The binder covers a mostly helical surface of its target, a DUF1048 domain-containing protein from Weissella, where acidic side chains lie among hydrophobic ones. The binder is a nanobody, numbered sequentially along its chain, as is the target. Every structure here, and every verdict on whether binding strengthens, weakens or holds, comes from computation rather than measurement.

Target sequence, possibly one domain of the protein: MNLMNTFTKQLNEKKEYRAMVKRAEKLPADYFHAFKAIQSYAFTMGTIDWHLFDDVIDLLELGAAEQKPVKMIVGDDVAAFVDELIGEDRYDWQAKYRQRLNDYFKNR

Starting binder: QVQLVETGGGLVQPGGSLRLSCTASGFDFSKKFMTWYRQAPGKQRELVAVILPGEAVQNYTDSVRGRFTISRDNTKNMVYLQMNSLKPEDTAVYYCNVVKSDSWGQGTQVTVSS

Predicted starting complex, target first:
Amino acid sequence: MNLMNTFTKQLNEKKEYRAMVKRAEKLPADYFHAFKAIQSYAFTMGTIDWHLFDDVIDLLELGAAEQKPVKMIVGDDVAAFVDELIGEDRYDWQAKYRQRLNDYFKNR
Amino acid sequence: QVQLVETGGGLVQPGGSLRLSCTASGFDFSKKFMTWYRQAPGKQRELVAVILPGEAVQNYTDSVRGRFTISRDNTKNMVYLQMNSLKPEDTAVYYCNVVKSDSWGQGTQVTVSS
Repeated sequence: MNLMNTFTKQLNEKKEYRAMVKRAEKLPADYFHAFKAIQSYAFTMGTIDWHLFDDVIDLLELGAAEQKPVKMIVGDDVAAFVDELIGEDRYDWQAKYRQRLNDYFKNR
Repeated sequence: QVQLVETGGGLVQPGGSLRLSCTASGFDFSKKFMTWYRQAPGKQRELVAVILPGEAVQNYTDSVRGRFTISRDNTKNMVYLQMNSLKPEDTAVYYCNVVKSDSWGQGTQVTVSS
């Protein structure tokens, strides 16, 4: 993989991400606030593939169009809702920090 | 093309139960959110229930919570709606769909009356 192909890929990902955020910003305020909370939670939980947020926005747009409360769409346990969407595709921060600690002592 | 076929409706007395079935095709069913809607006479179609691609998370409108259960079988491309403790206000044509689809099946009529 050459450096130019890697740079182009990173630019495309940023463009797609910004387009997704702009789409979310068009949601009614309570739906947009729910999206931001979900986004923050998902990133904290190590979400690898941010494209799941397009699916979240699809559902939030549906709920807004149907004039339903946000809770009808995301449920009472919003973390469980997001965890199912993330699945096992997540960065294991715990494993990474364990490795860093162990590596520190290998240099002794 | 998205195609949806609803079955299982009928006439029941208040307090009765029905199980609706939906066969879906034309999309990658196992990766999509599935929904049930209903349309009562003279009213707009309303979203009733949503199920995520997995079986663990289901969400419902308040009027059916605790009485209706949405489920899915990803190996058969089917989604179900188990309706218990039915009330006259549940009388409607019921439709399944996939999120973002403009295609609709014929629906299945549920009538709850004494």

At the start, the binder's CDR2 loop lies against target Phe81, Glu84 and Leu85. CDR1 and CDR3 meet the target helix bearing Asp55, Asp58 and Leu59, while the framework reaches target Leu62, Glu66, Lys68 and Met72. Each step makes substitutions in the template, the best design so far.

Q: What does G54T, in CDR2, do to the starting design?

A: Predicted affinity falls sharply. Binder Gly54 makes a backbone hydrogen bond to target Glu84, whereas the threonine variant has no reliable bound structure. A branched side chain may crowd the loop or disallow a backbone shape open to glycine. The template stays.

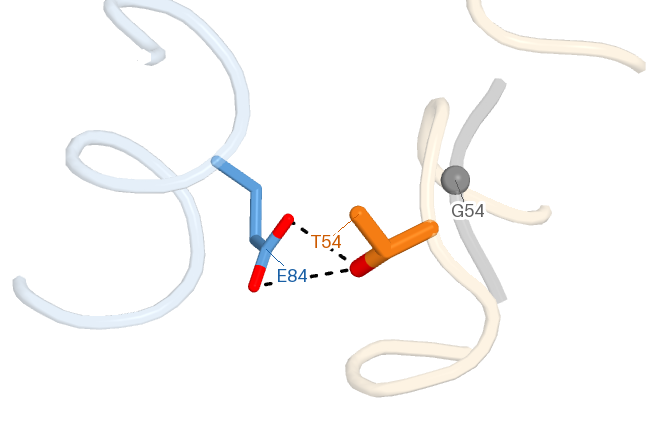
G54T beside target Glu84, with the old side chain in gray, the new in orange and target residues in blue, as in all close-ups. Each close-up shows one of several predicted models, with close polar atoms joined by dashes; the text follows the consensus of the predictions, so the two can differ.

Q: How does G54Y+N59S, both in CDR2, fare?

A: The pair is computed to be highly unfavorable and is dropped. In the template, Gly54 bonds to target Glu84 and Asn59 to the backbone of target Ile73. The variant cannot be placed with confidence. Tyrosine may be too bulky and serine too short, but this step cannot separate them.

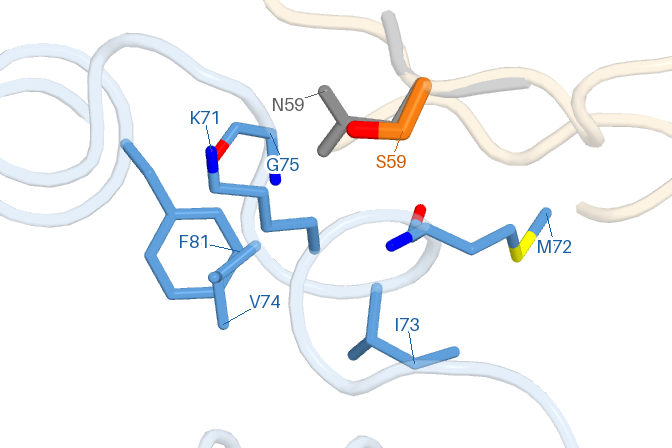
N59S near target Met72, Ile73 and Val74, with the variant laid onto the template's pose.

Q: What follows from L52Y+N59A, also in CDR2?

A: This variant is far less likely to bind, by the model, and its position on the target is uncertain. Binder Leu52 normally nestles against target Phe81, Glu84 and Leu85, where tyrosine would add bulk and a hydroxyl. Alanine lacks the amide that Asn59 offers to target Ile73. Either could be responsible, and neither is kept.

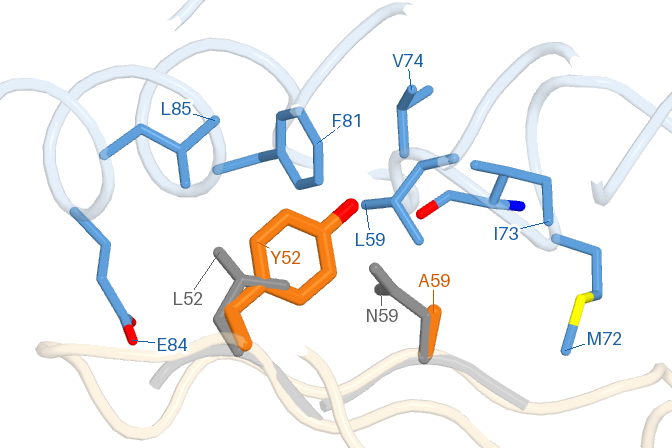
L52Y+N59A near target Ile73, Phe81, Glu84 and Leu85, overlaid on the template's pose.

Q: What about A56S+D102N, in CDR2 and CDR3?

A: Predicted affinity is essentially unchanged. Binder Ala56 only grazes target Glu84, and serine forms a hydrogen bond to it. Position 102 has no lasting contact as either residue. An exposed hydrogen bond may merely replace one with water, which would explain the lack of gain. The template stays.

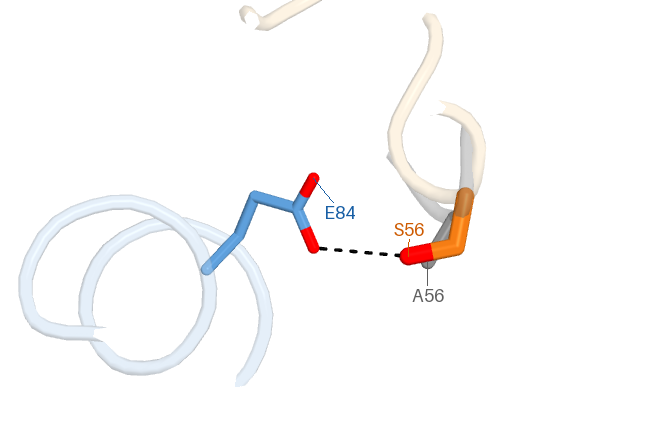
A56S next to target Glu84.

Q: How does the design respond to V57R, in CDR2?

A: The substitution is expected to hurt badly and is discarded. Binder Val57 rests against target Phe81 and Glu84, and its backbone bonds to the latter. With arginine, no dependable complex emerges. A positive charge might seem to suit an acidic surface, but this site probably needs a compact nonpolar group.

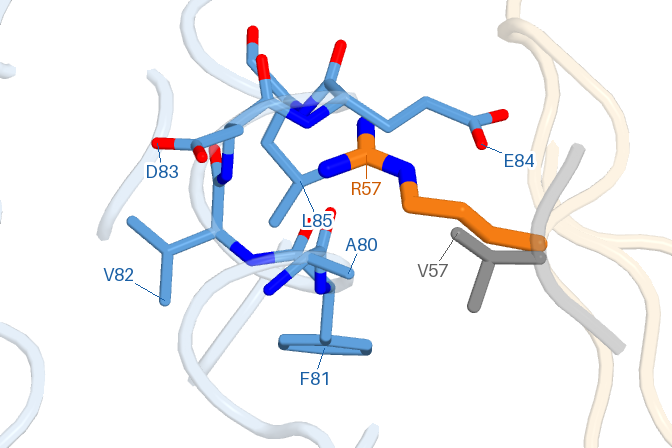
V57R near target Ala80, Phe81 and Glu84, laid onto the template's pose.

Q: What is the effect of G54D?

A: It is computed to be strongly unfavorable, so Gly54 remains. The binding mode becomes uncertain, and with it the backbone bond to target Glu84. Repulsion between two acids could contribute, but uncharged threonine fares similarly, which suggests a problem of space or backbone shape.

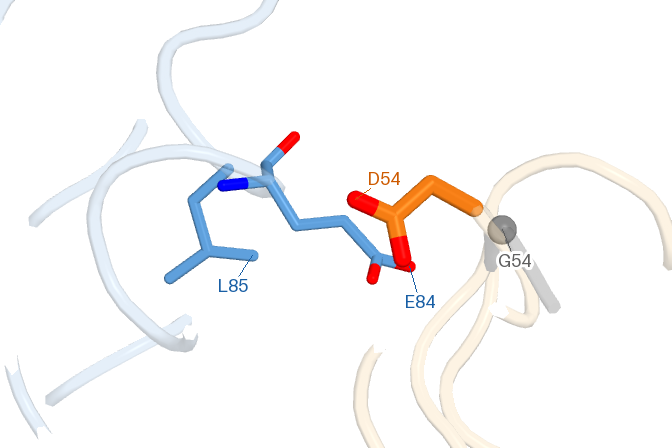
G54D near target Glu84 and Leu85, overlaid on the template's pose.

Q: Where does V57F leave the design?

A: Much less likely to bind, by the model. Phenylalanine preserves the nonpolar character of binder Val57, yet the variant finds no convincing fit. Taken with arginine, this suggests that the space beside target Phe81 and Glu84 is too small for a large side chain. Valine is retained.

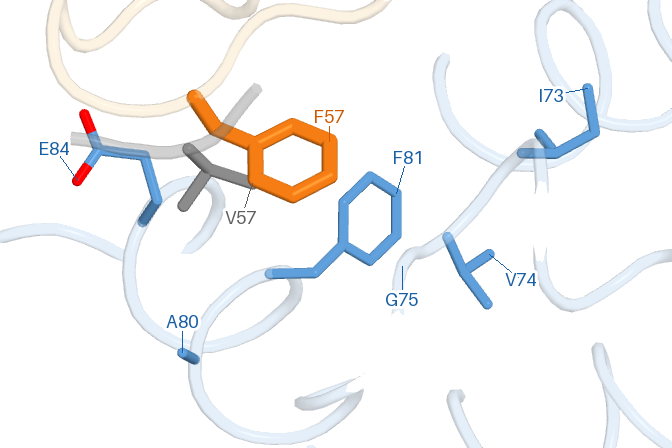
V57F among target Ile73, Val74, Ala80, Phe81 and Glu84.

Q: What happens with G54A?

A: Predicted affinity drops steeply, and the template stays. A single added methyl group leaves the complex unresolved. Every replacement of binder Gly54 has now had this effect, so the loop probably needs glycine's small size or conformational freedom to present its backbone to target Glu84.

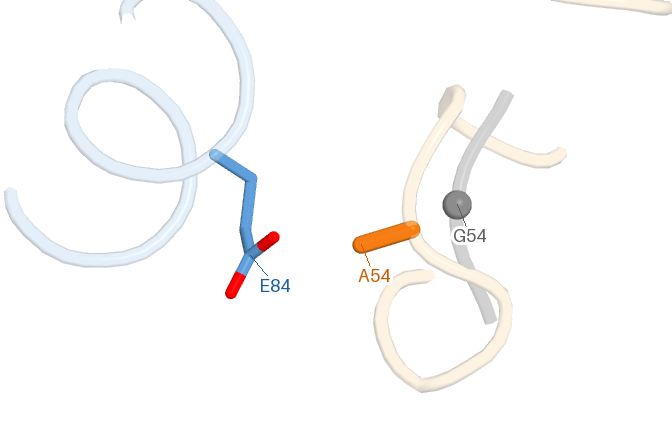
G54A beside target Glu84.

Q: How is L52F judged?

A: It is expected to hurt severely and is not kept. Binder Leu52 fits against target Phe81, Glu84 and Leu85, while phenylalanine yields no trustworthy arrangement. Since this ring has no hydroxyl and comes with no second substitution, aromatic size or shape is the likely obstacle, and may have mattered for tyrosine too.

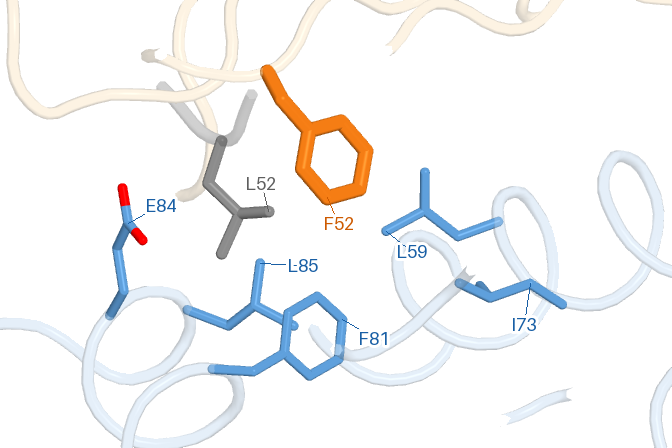
L52F near target Leu59, Phe81, Glu84 and Leu85.

Q: What does V99I, in CDR3, do?

A: The design is about as likely to bind as before, by the model. Binder Val99 lies against target Asp58 and Leu59. Isoleucine keeps both contacts and extends to target Leu62. The site evidently has room for the extra carbon but does not reward it, so valine stays.

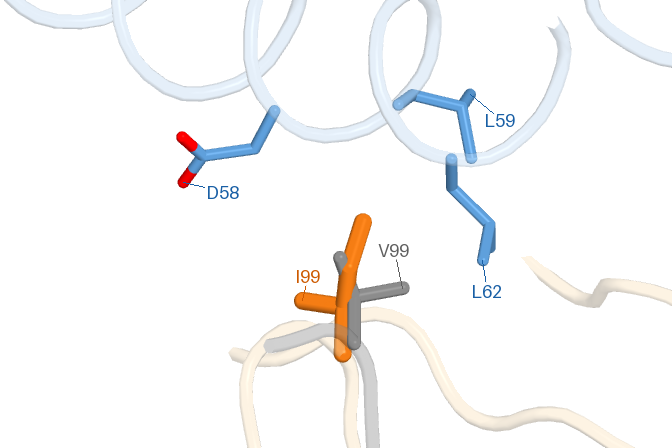
V99I with target Asp58, Leu59 and Leu62.

Q: What comes of E55G, in CDR2?

A: Predicted affinity rises. Binder Glu55 only brushes target Glu84, whereas Gly55 makes a backbone hydrogen bond to it, and neighboring Ala56 gains one too. Glycine probably lets the loop curl around the target's carboxylate, while also removing a competing negative charge. This variant becomes the template.

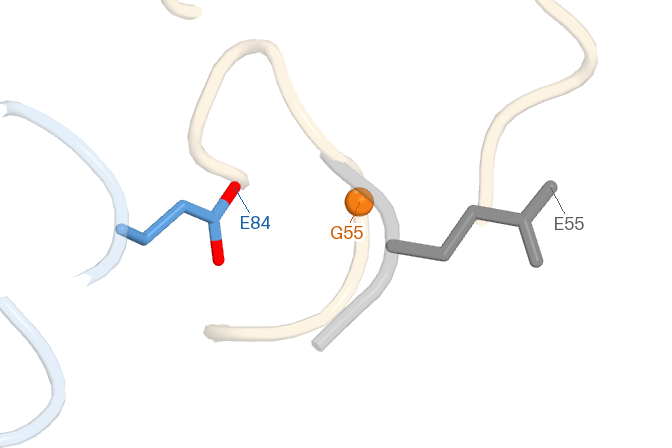
E55G beside target Glu84.

Q: How does K100P, in CDR3, compare with this template?

A: It is computed to be favorable and is carried forward. Binder Lys100 lies against target Asp58 and forms a salt bridge with it, but also sits near the like charge of target Arg23. Proline gives up the bridge and keeps the packing, while binder Val99 now reaches target Leu62. Relief of repulsion and a stiffer loop may together outweigh the lost charge pair.

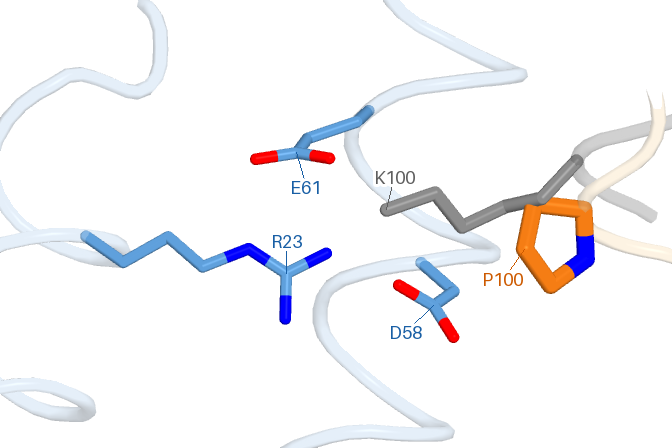
K100P with target Arg23, Asp58 and Glu61.

Q: What is the result of P53S, in CDR2?

A: It is expected to hurt, so proline stays. Binder Pro53 leans on target Leu85, while serine merely skims target Glu84. Two other contacts of the current template disappear: binder Phe33 with target Phe81, and binder Val57 with target Ala80. Proline seems to supply both a nonpolar surface and a loop shape that positions other residues.

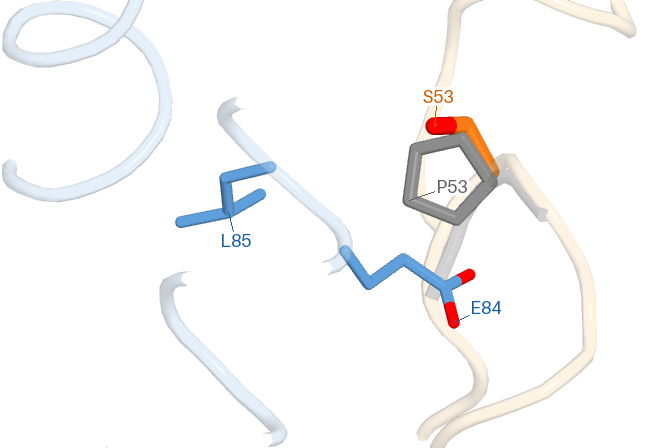
P53S near target Glu84 and Leu85.

Q: What does A56S do on its own, now that Gly55 is present?

A: Predicted affinity holds about level. Alanine and serine make the same backbone hydrogen bond to target Glu84, which needs no help from the side chain. As before, the hydroxyl brings no evident benefit, and the template is unchanged.

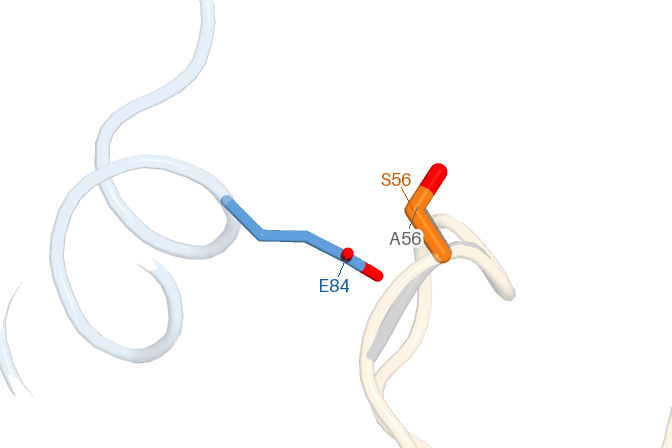
A56S with target Glu84.

Q: How does P100Y fare?

A: The variant is far less likely to bind, by the model, and is set aside. Binder Pro100 sits against target Asp58, but with tyrosine the binder has no well-defined placement. Lost rigidity, added bulk or both may be at fault.

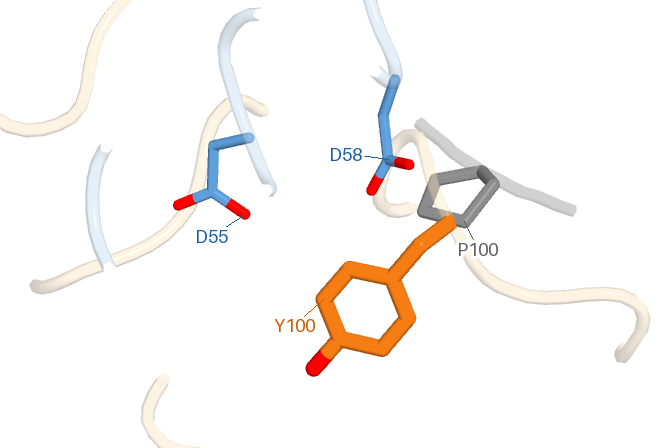
P100Y near target Asp55 and Asp58.

Q: What about D28T+A56I, in CDR1 and CDR2?

A: Together they are expected to help, and both enter the template. Binder position 28 makes no persistent contact before or after. Ile56 keeps the backbone bond to target Glu84 and adds side-chain packing against it, as binder Val57 gives up its own packing there. Isoleucine may shield the hydrogen bonds from water, and removing Asp28 may ease repulsion from the acidic surface. Neither is tested alone, so the credit cannot be divided.

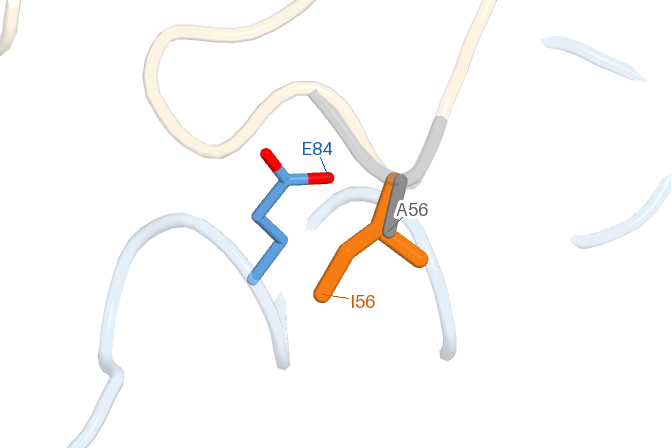
A56I next to target Glu84.

Q: What is the effect of N59F?

A: Predicted affinity falls a long way, and Asn59 is retained. The asparagine's hydrogen bond to the backbone of target Ile73 gives way to ring contacts with target Ile73, Val74, Gly75 and Phe81, and binder Val57 again touches target Glu84. However, binder Tyr37 leaves target Glu66, while target Lys68 loses its salt bridge with binder Glu46 and its bond to the backbone of binder Leu47. The ring appears to gain local contact at the cost of dislodging the framework.

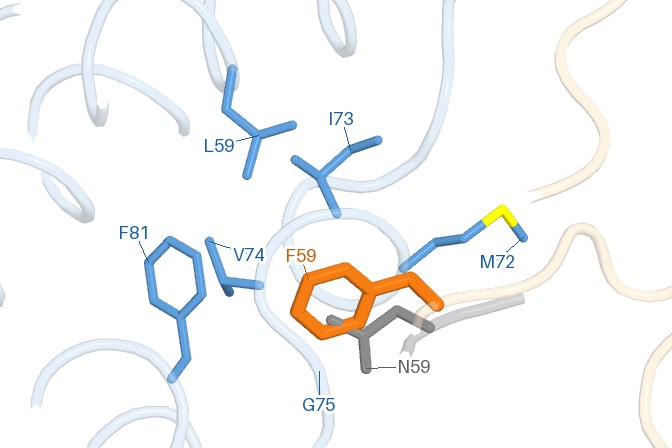
N59F among target Ile73, Val74, Gly75 and Phe81.

Q: How is P100L judged?

A: It is computed to be unfavorable, though less so than tyrosine, and is dropped. Leucine still touches target Asp58, but binder Val99 loses target Leu62. Leucine also lacks lysine's charge, so proline's advantage probably includes its compact shape or its restraint of the backbone.

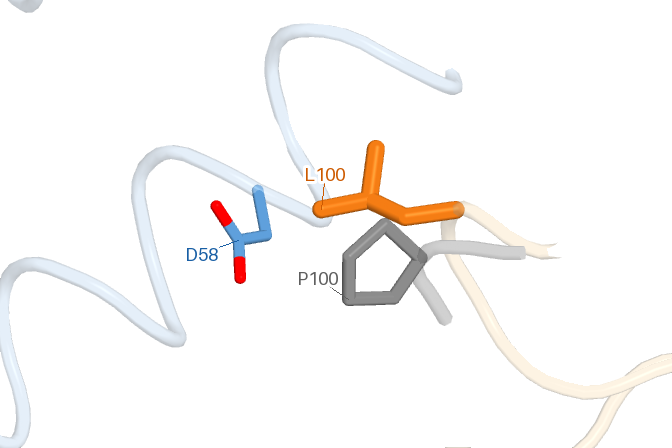
P100L beside target Asp58.

Q: What does F33W, in CDR1, do?

A: It is expected to hurt greatly, so Phe33 stays. Phenylalanine spans target Asp55, Leu59, Phe81 and Leu85. Tryptophan keeps all but Phe81, and binder Val57 regains contact with target Glu84. The larger ring may sit poorly between the helices, although these modest contact changes do not fully explain the size of the effect.

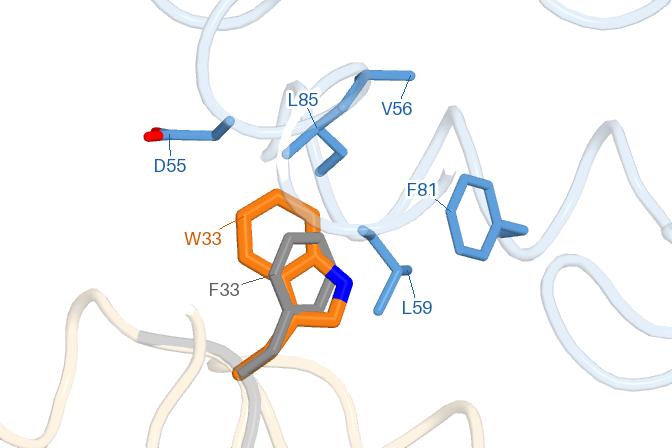
F33W among target Asp55, Leu59, Phe81 and Leu85.

The best design overall carries D28T+E55G+A56I+K100P. It has a confidently modelled interface and is predicted to bind far better than the starting nanobody.

Final binder: QVQLVETGGGLVQPGGSLRLSCTASGFTFSKKFMTWYRQAPGKQRELVAVILPGGIVQNYTDSVRGRFTISRDNTKNMVYLQMNSLKPEDTAVYYCNVVPSDSWGQGTQVTVSS

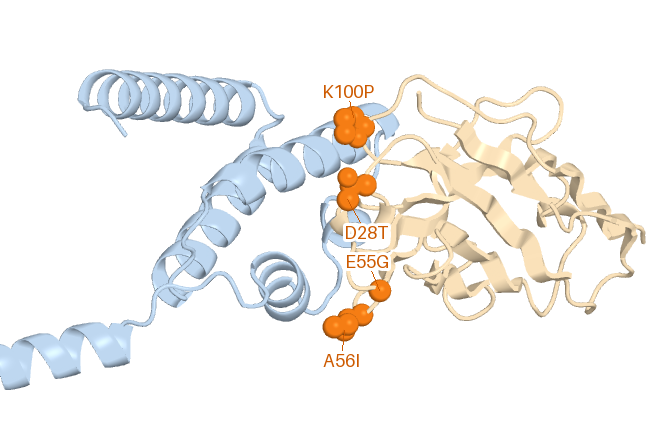
The final complex, with the target in pale blue, the binder in pale orange and side chains that differ from the start as orange spheres.

Against this target, the predictions favor a CDR2 that surrounds target Glu84 with backbone hydrogen bonds from binder positions 54 through 57. That means glycine at 54 and 55 and compact valine at 57. Position 56 is more permissive: serine is neutral, and isoleucine is favored when accompanied by Thr28.

The hydrophobic patch of target Leu59, Phe81 and Leu85 is best served, in the models, by closely fitting nonpolar side chains: binder Phe33, Leu52 and Pro53. Beside target Asp58, they favor proline at binder position 100, with valine or isoleucine at 99. Binder Asn59 should keep its bond to the backbone of target Ile73. The framework contacts of binder Tyr37, Glu46 and Leu47 with target Glu66 and Lys68 also look worth preserving, although those binder residues are never substituted.

The predictions argue against any side chain at binder position 54, an acid at 55, serine at 53, arginine at 57, leucine at 100, a larger ring at 33, and aromatic residues at 52, 57, 59 or 100. On this surface, they reward loop shape and close fit more than added bulk or extra contacts.